Student: The target is a DUF2845 domain-containing protein from Lysobacter, with this sequence: MFAFTLLAASSAQAAESYAFGNRVLTVGDTAGKLVELAGSPVHKEPVENKFGAHEAERWEFRRDDKTLLVTIRDGKVYQIDEVY

The starting binder is this nanobody: EVQLVESGGGLVQPGGSLRLSCAASGFTFSYSVMSWVRQAPGKGLEWIGRIYGSGIIAYNPSLKSLVTISRDNSKNTLYLQMNSLRAEDTATYYCAKVDDYALSGNGLDGLDYWGQGTTVTVSS

Tutor: Every structure here is predicted, and every binding outcome is computed from those structures rather than measured.

Student: Numbering each chain sequentially, what does the binder replacement V33W in CDR1 do?

Tutor: Computed binding goes down sharply from the start, which is our reference. V33 only grazes the target's R58, and with tryptophan the binder has no reliable placement. The large ring probably lacks room.

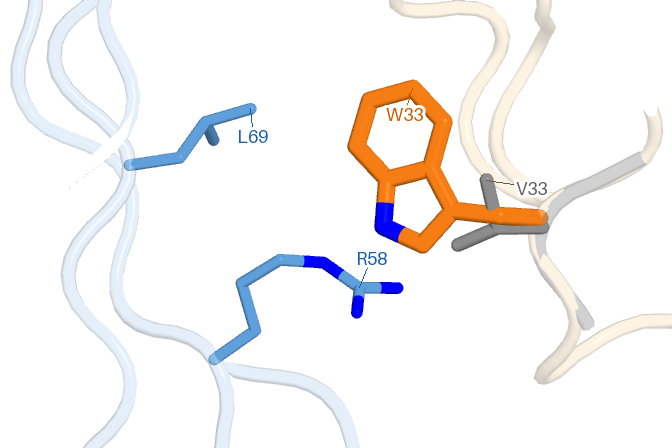
V33W is overlaid on the reference pose near target R58 and L69, with the old side chain gray, the new one orange and target residues blue. Each close-up shows one of several predicted models, with close polar atoms joined by dashes; the text goes by what most predictions agree on, which may be fewer bonds.

Student: What about V33N, together with D100N in CDR3?

Tutor: That mutant takes computed binding down. D100 lies against target V47, forms a salt bridge with R58 and has a backbone hydrogen bond with Q79. Asparagine removes the charge at 100 and adds polarity at 33. Either might matter, but the new pose is too uncertain to say.

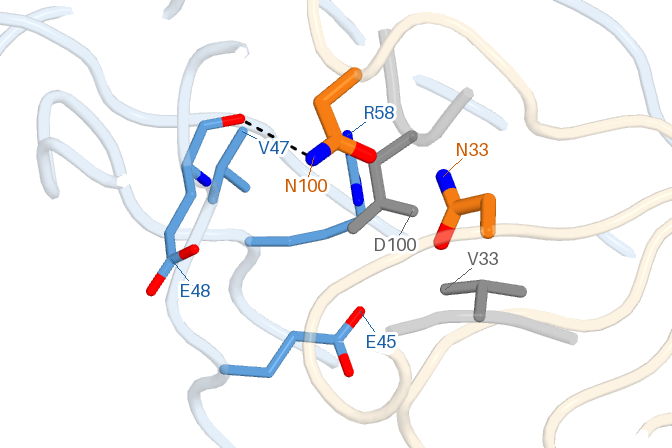
V33N and D100N are shown with target E45, V47, E48 and R58.

Student: How does A58L in CDR2 fare?

Tutor: Computed binding goes down. The binder's A58 rests on target V83, while the mutant has no dependable pose. Leucine is also hydrophobic, so its extra bulk is the likelier problem.

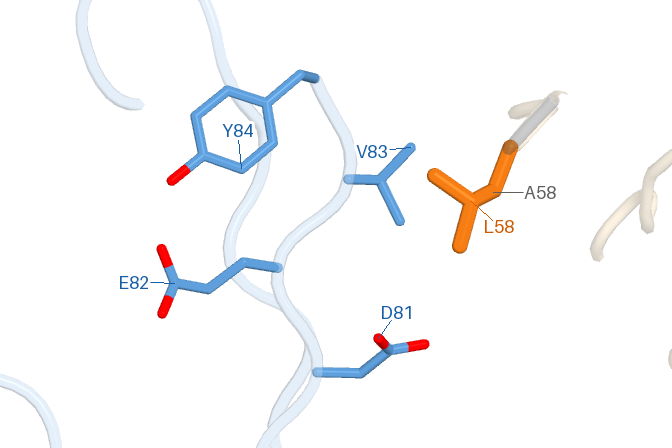
A58L is laid onto the reference pose beside target D81, E82, V83 and Y84.

Student: And Y52D in CDR2, with D100Y?

Tutor: Computed binding falls a long way, and the complex cannot be modelled with confidence. Y52 normally covers target R58 and L69 and hydrogen-bonds to D81. Aspartate would put a negative charge near that acid, while tyrosine at 100 cannot keep the salt bridge to target R58. Both could contribute.

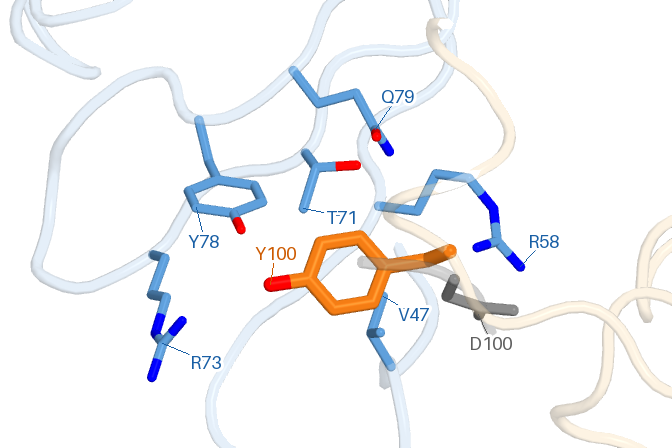
D100Y is overlaid on the reference pose among target V47, R58, Y78 and Q79.

Student: What happens with Y101A in CDR3?

Tutor: It lowers computed binding. Y101 spreads across target V47, N49, A56, R73 and Y78, and a methyl group presumably cannot cover that patch. The mutant's own contacts remain uncertain.

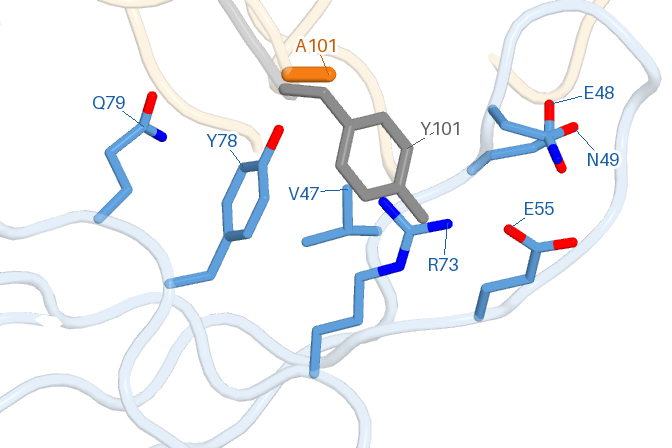
Y101A is placed on the reference pose with target V47, N49, R73 and Y78.

Student: Suppose the CDR2 replacements Y52A and I56V come together.

Tutor: Then computed binding drops steeply, with no trustworthy pose. Alanine removes the ring and the hydroxyl that suit target L69 and D81, and valine shortens a side chain touching target E60, T67 and V83. This pair alone cannot separate the effects.

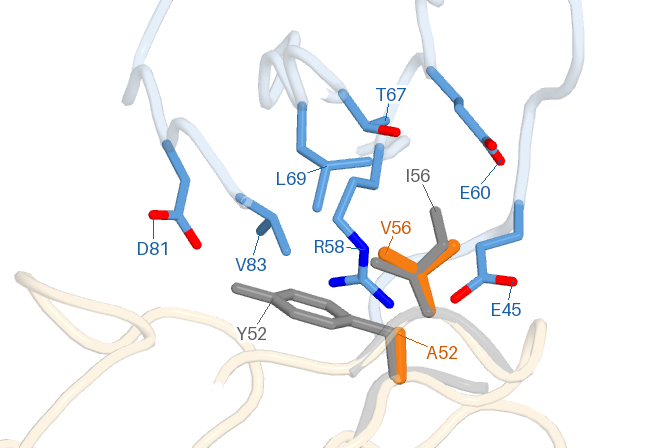
Y52A and I56V are overlaid on the reference pose near target R58, T67, L69, D81 and V83.

Student: What do Y101F and L103I do in CDR3?

Tutor: Computed binding goes up, and this mutant becomes the reference. F101 keeps the contacts with target V47, A56, R73 and Y78, trades N49 for E55, and adds a backbone hydrogen bond with Y78. I103 retains the backbone bond with target Q79. Elsewhere, binder S54 gains a hydrogen bond to target E60, while Y52 leaves target V83. The patch seems content with a ring lacking a hydroxyl, though neither replacement earns the credit alone.

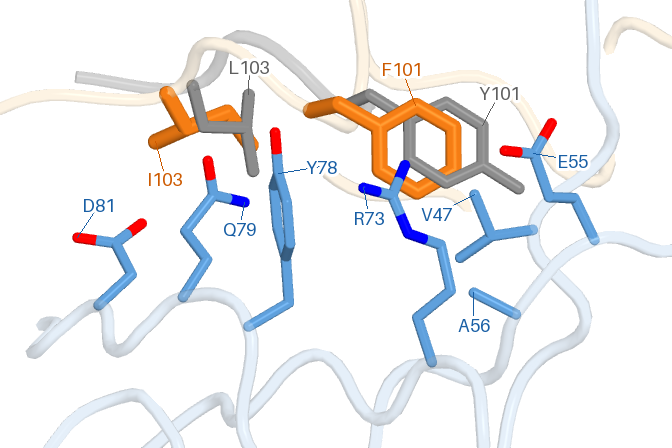
Y101F and L103I appear with target V47, E55, A56, R73, Y78 and Q79.

Student: From there, how about Y52K with I57W in CDR2?

Tutor: Computed binding goes far down, and no clear pose emerges. Lysine might pair with target D81, but it lacks tyrosine's flat face and brings positive charge near target R58. I57 only brushes target V83, so tryptophan's part is unclear.

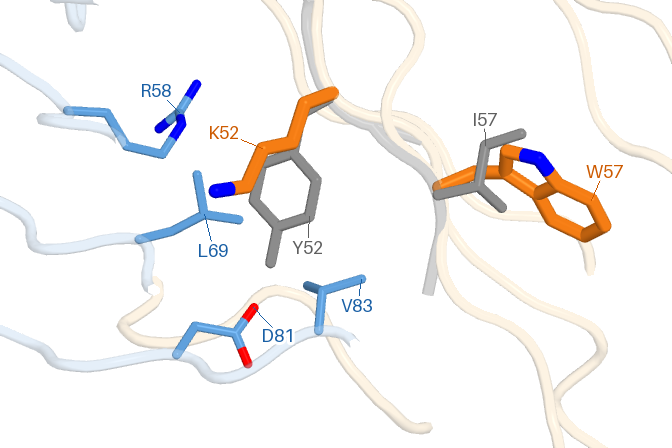
Y52K and I57W are laid onto the reference pose by target R58, L69, D81 and V83.

Student: And Y52K with its neighbour G53R?

Tutor: This also sends computed binding down heavily, leaving the placement unresolved. Besides losing the ring at 52, the binder swaps a glycine at the edge of target E45 for a long side chain. Crowding or loop strain could outweigh any attraction to that acid.

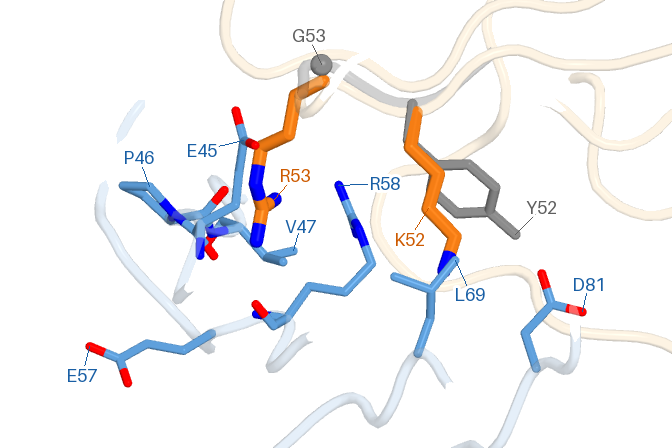
Y52K and G53R are overlaid on the reference pose near target E45, R58, L69 and D81.

Student: What comes of I56Y plus D100H?

Tutor: A large drop in computed binding. In the reference, I56 fits against target E60, T67, L69 and V83, where tyrosine may be too big. Histidine cannot supply the negative charge that pairs with target R58. Without a credible pose, both explanations stay tentative.

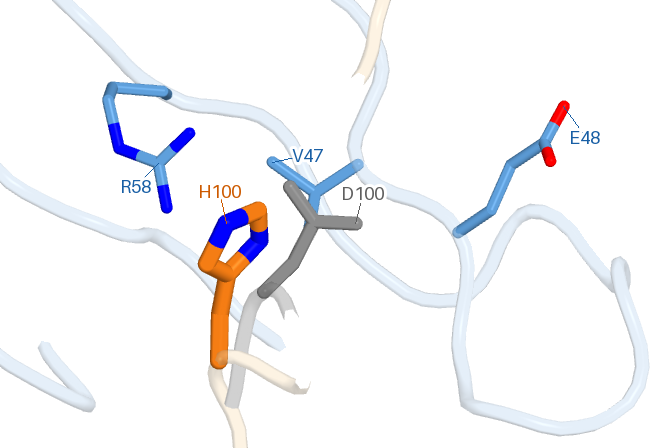
D100H is shown beside target V47, E48 and R58.

Student: What does I56V do by itself?

Tutor: It raises computed binding, so V56 joins the reference. Valine keeps target T67 and V83 while giving up E60 and L69. Binder Y52 regains target V83, and S54 loses its backbone bond with target E45. A smaller branched side chain may let CDR2 settle more comfortably. This also points to Y52A as the likely cause of the earlier pair's fall.

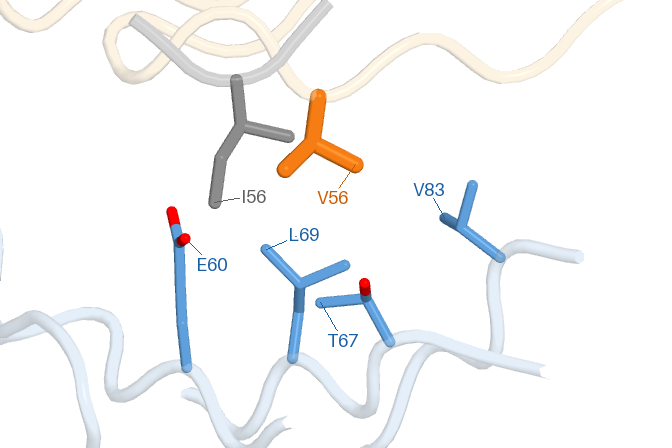
I56V appears with target E60, T67, L69 and V83.

Student: How does R50M in CDR2 do alongside F101H?

Tutor: Computed binding plunges, and the binder finds no convincing position. Methionine cannot make R50's salt bridge to target D81. Histidine offers a smaller, more polar ring where F101 meets target V47, E55, A56, T71, R73 and Y78. Either loss could be costly.

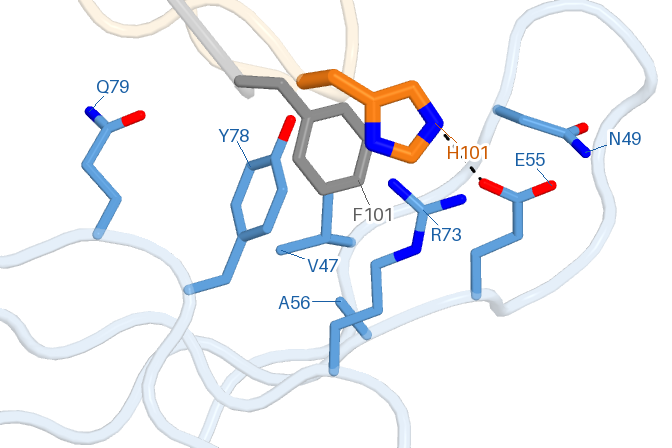
F101H is shown among target V47, E55, A56, R73 and Y78.

Student: What about T28N and Y31N in CDR1?

Tutor: Here computed binding goes down. N28 keeps threonine's hydrogen bond to target E48. Y31, however, lies against target P46 and E48 and has a backbone bond with R58, whereas N31 only skims E45, P46 and E48. The lost ring looks the likelier cause, and binder S54 regaining its bond with target E45 does not make up the difference.

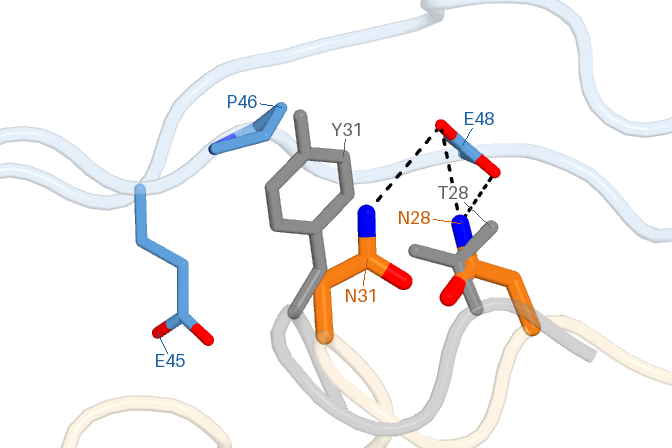
T28N and Y31N appear beside target E45, P46 and E48.

Student: And F101G alone?

Tutor: Computed binding is much lower, with the pose in doubt. Glycine leaves nothing to cover the patch around target V47, A56 and Y78, and it may loosen CDR3. Like alanine earlier, it suggests that this position needs a substantial side chain.

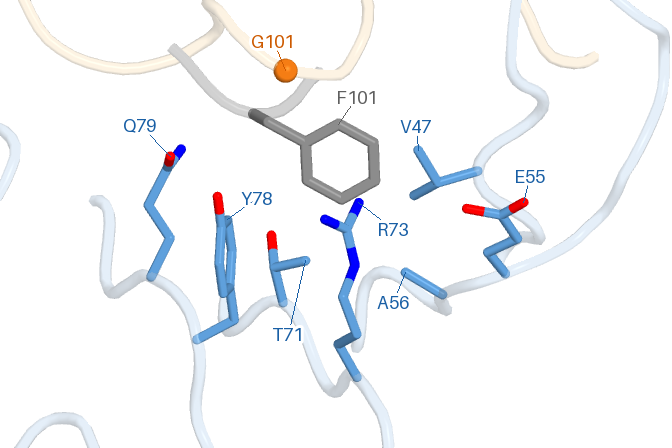
F101G is shown with target V47, A56, T71, R73 and Y78.

Student: What if F101Y is combined with I103A?

Tutor: Computed binding goes down a great deal, and the pose shifts. Y101 keeps target V47, A56 and Y78 but loses E55, T71 and R73. I103 has a backbone bond with target Q79 and leans on D81, while A103 hardly reaches A14 and Q79. Binder R50 and Y52 both lose their bonds to target D81, despite new contacts elsewhere with target A9 and S11. Since tyrosine is tolerated in the start, the shortening at 103 may be important, but it is not isolated.

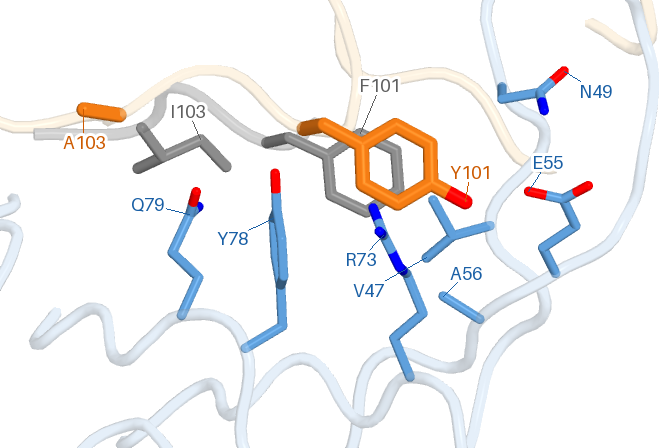
F101Y and I103A appear with target V47, A56, Y78 and Q79.

Student: How do D100P and I103M fare?

Tutor: Computed binding holds about level, so the reference stays. P100 still touches target V47 but loses the R58 salt bridge and the Q79 backbone bond, and M103 only grazes target Q79 and D81. Binder R50 and Y52 also lose their bonds to D81. New contacts from binder P61 to target A9 and S10, and from S54 to target E45, may compensate, though the contacts do not fully explain the result.

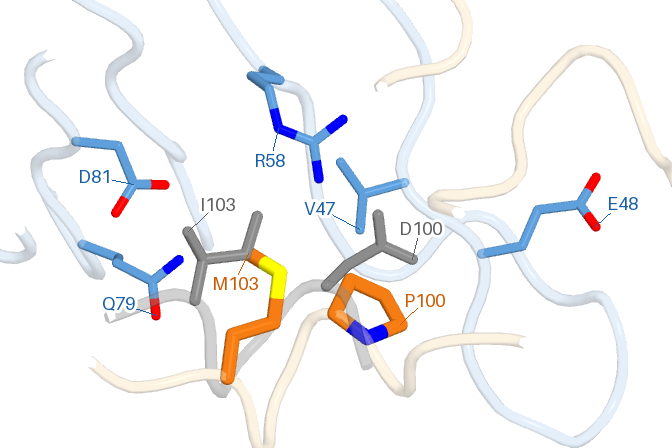
D100P and I103M are shown near target V47, R58, Q79 and D81.

Student: What does V33W do in the current reference?

Tutor: Once more, computed binding goes down sharply. Valine's light touch on target R58 gives way to an undetermined pose, which again suggests too little space for tryptophan.

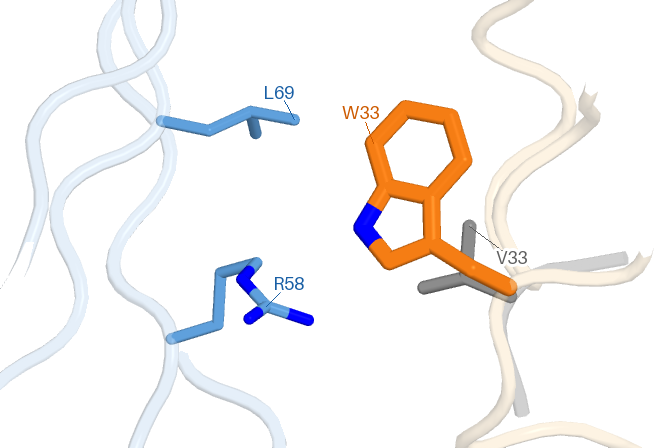
V33W is laid onto the reference pose beside target R58 and L69.

Student: And Y31R with F101L?

Tutor: Computed binding drops greatly. R31 keeps target P46 and E48 and even forms a salt bridge with E48, but the pose shifts and binder T28 loses its hydrogen bond to that acid. L101 holds target V47, E55 and Y78, with a backbone bond to Y78, yet loses A56, T71 and R73. The added charge pair apparently cannot repay the loss of two aromatic rings.

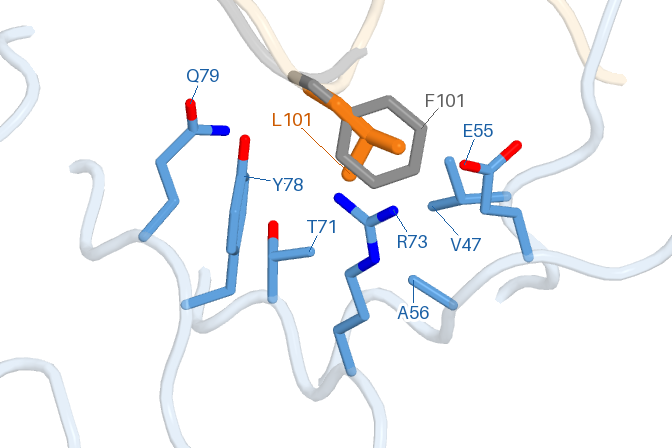
F101L appears among target V47, E55, A56, T71, R73 and Y78.

Student: What about D100P with G105R, both in CDR3?

Tutor: Computed binding goes up, and both replacements enter the reference. P100 gives up the salt bridge to target R58 but keeps V47 and the backbone bond with Q79. Position 105 stays marginal, brushing target A12 instead of A14. Binder S54 regains its backbone bond with target E45, while Y52 and F101 lose target V83 and T71, respectively. Proline may stiffen the loop in a useful shape, but the contacts do not show which replacement helps.

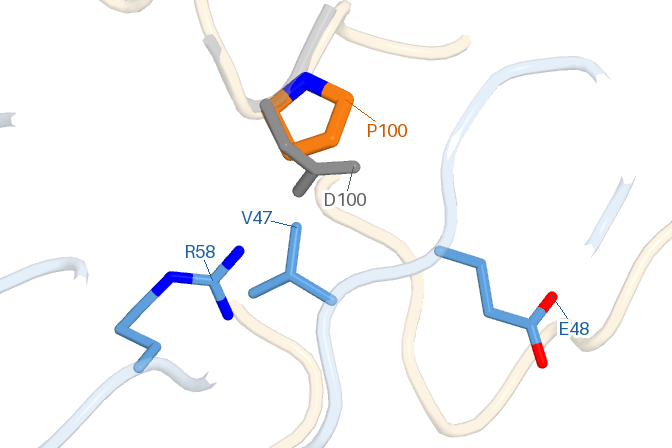
D100P is shown with target V47, E48 and R58.

Student: Which design is best overall?

Tutor: That one, with computed binding far above the start. It carries I56V, D100P, Y101F, L103I and G105R: EVQLVESGGGLVQPGGSLRLSCAASGFTFSYSVMSWVRQAPGKGLEWIGRIYGSGVIAYNPSLKSLVTISRDNSKNTLYLQMNSLRAEDTATYYCAKVDPFAISRNGLDGLDYWGQGTTVTVSS

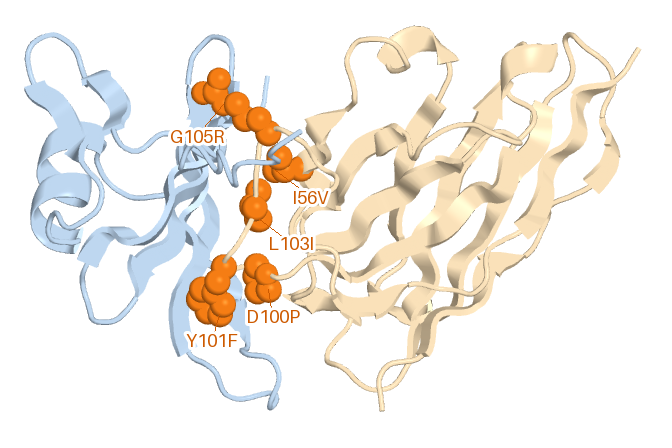
The whole final complex shows the target in pale blue and the binder in pale orange, with side chains that differ from the start as orange spheres.

Student: So what does this target want from a binder?

Tutor: The predictions favor aromatic rings laid across its strands: binder F101 on target V47, A56 and Y78, binder Y52 on target R58 and L69, and binder Y31 on target P46 and E48. Polar groups meet the target's acids, with binder R50 and Y52 reaching D81, T28 reaching E48, and S54 reaching E45 and E60.

They also favor compact hydrophobic side chains at binder 56 and 58, against target V83. In CDR3, P100 and I103 keep backbone bonds with target Q79, and a negative charge at 100 appears dispensable when proline takes its place. They disfavor tryptophan at 33, added bulk at 58 and perhaps 56, and the loss of the rings at 31, 52 or 101, although the evidence at 31 and 52 comes only from paired replacements.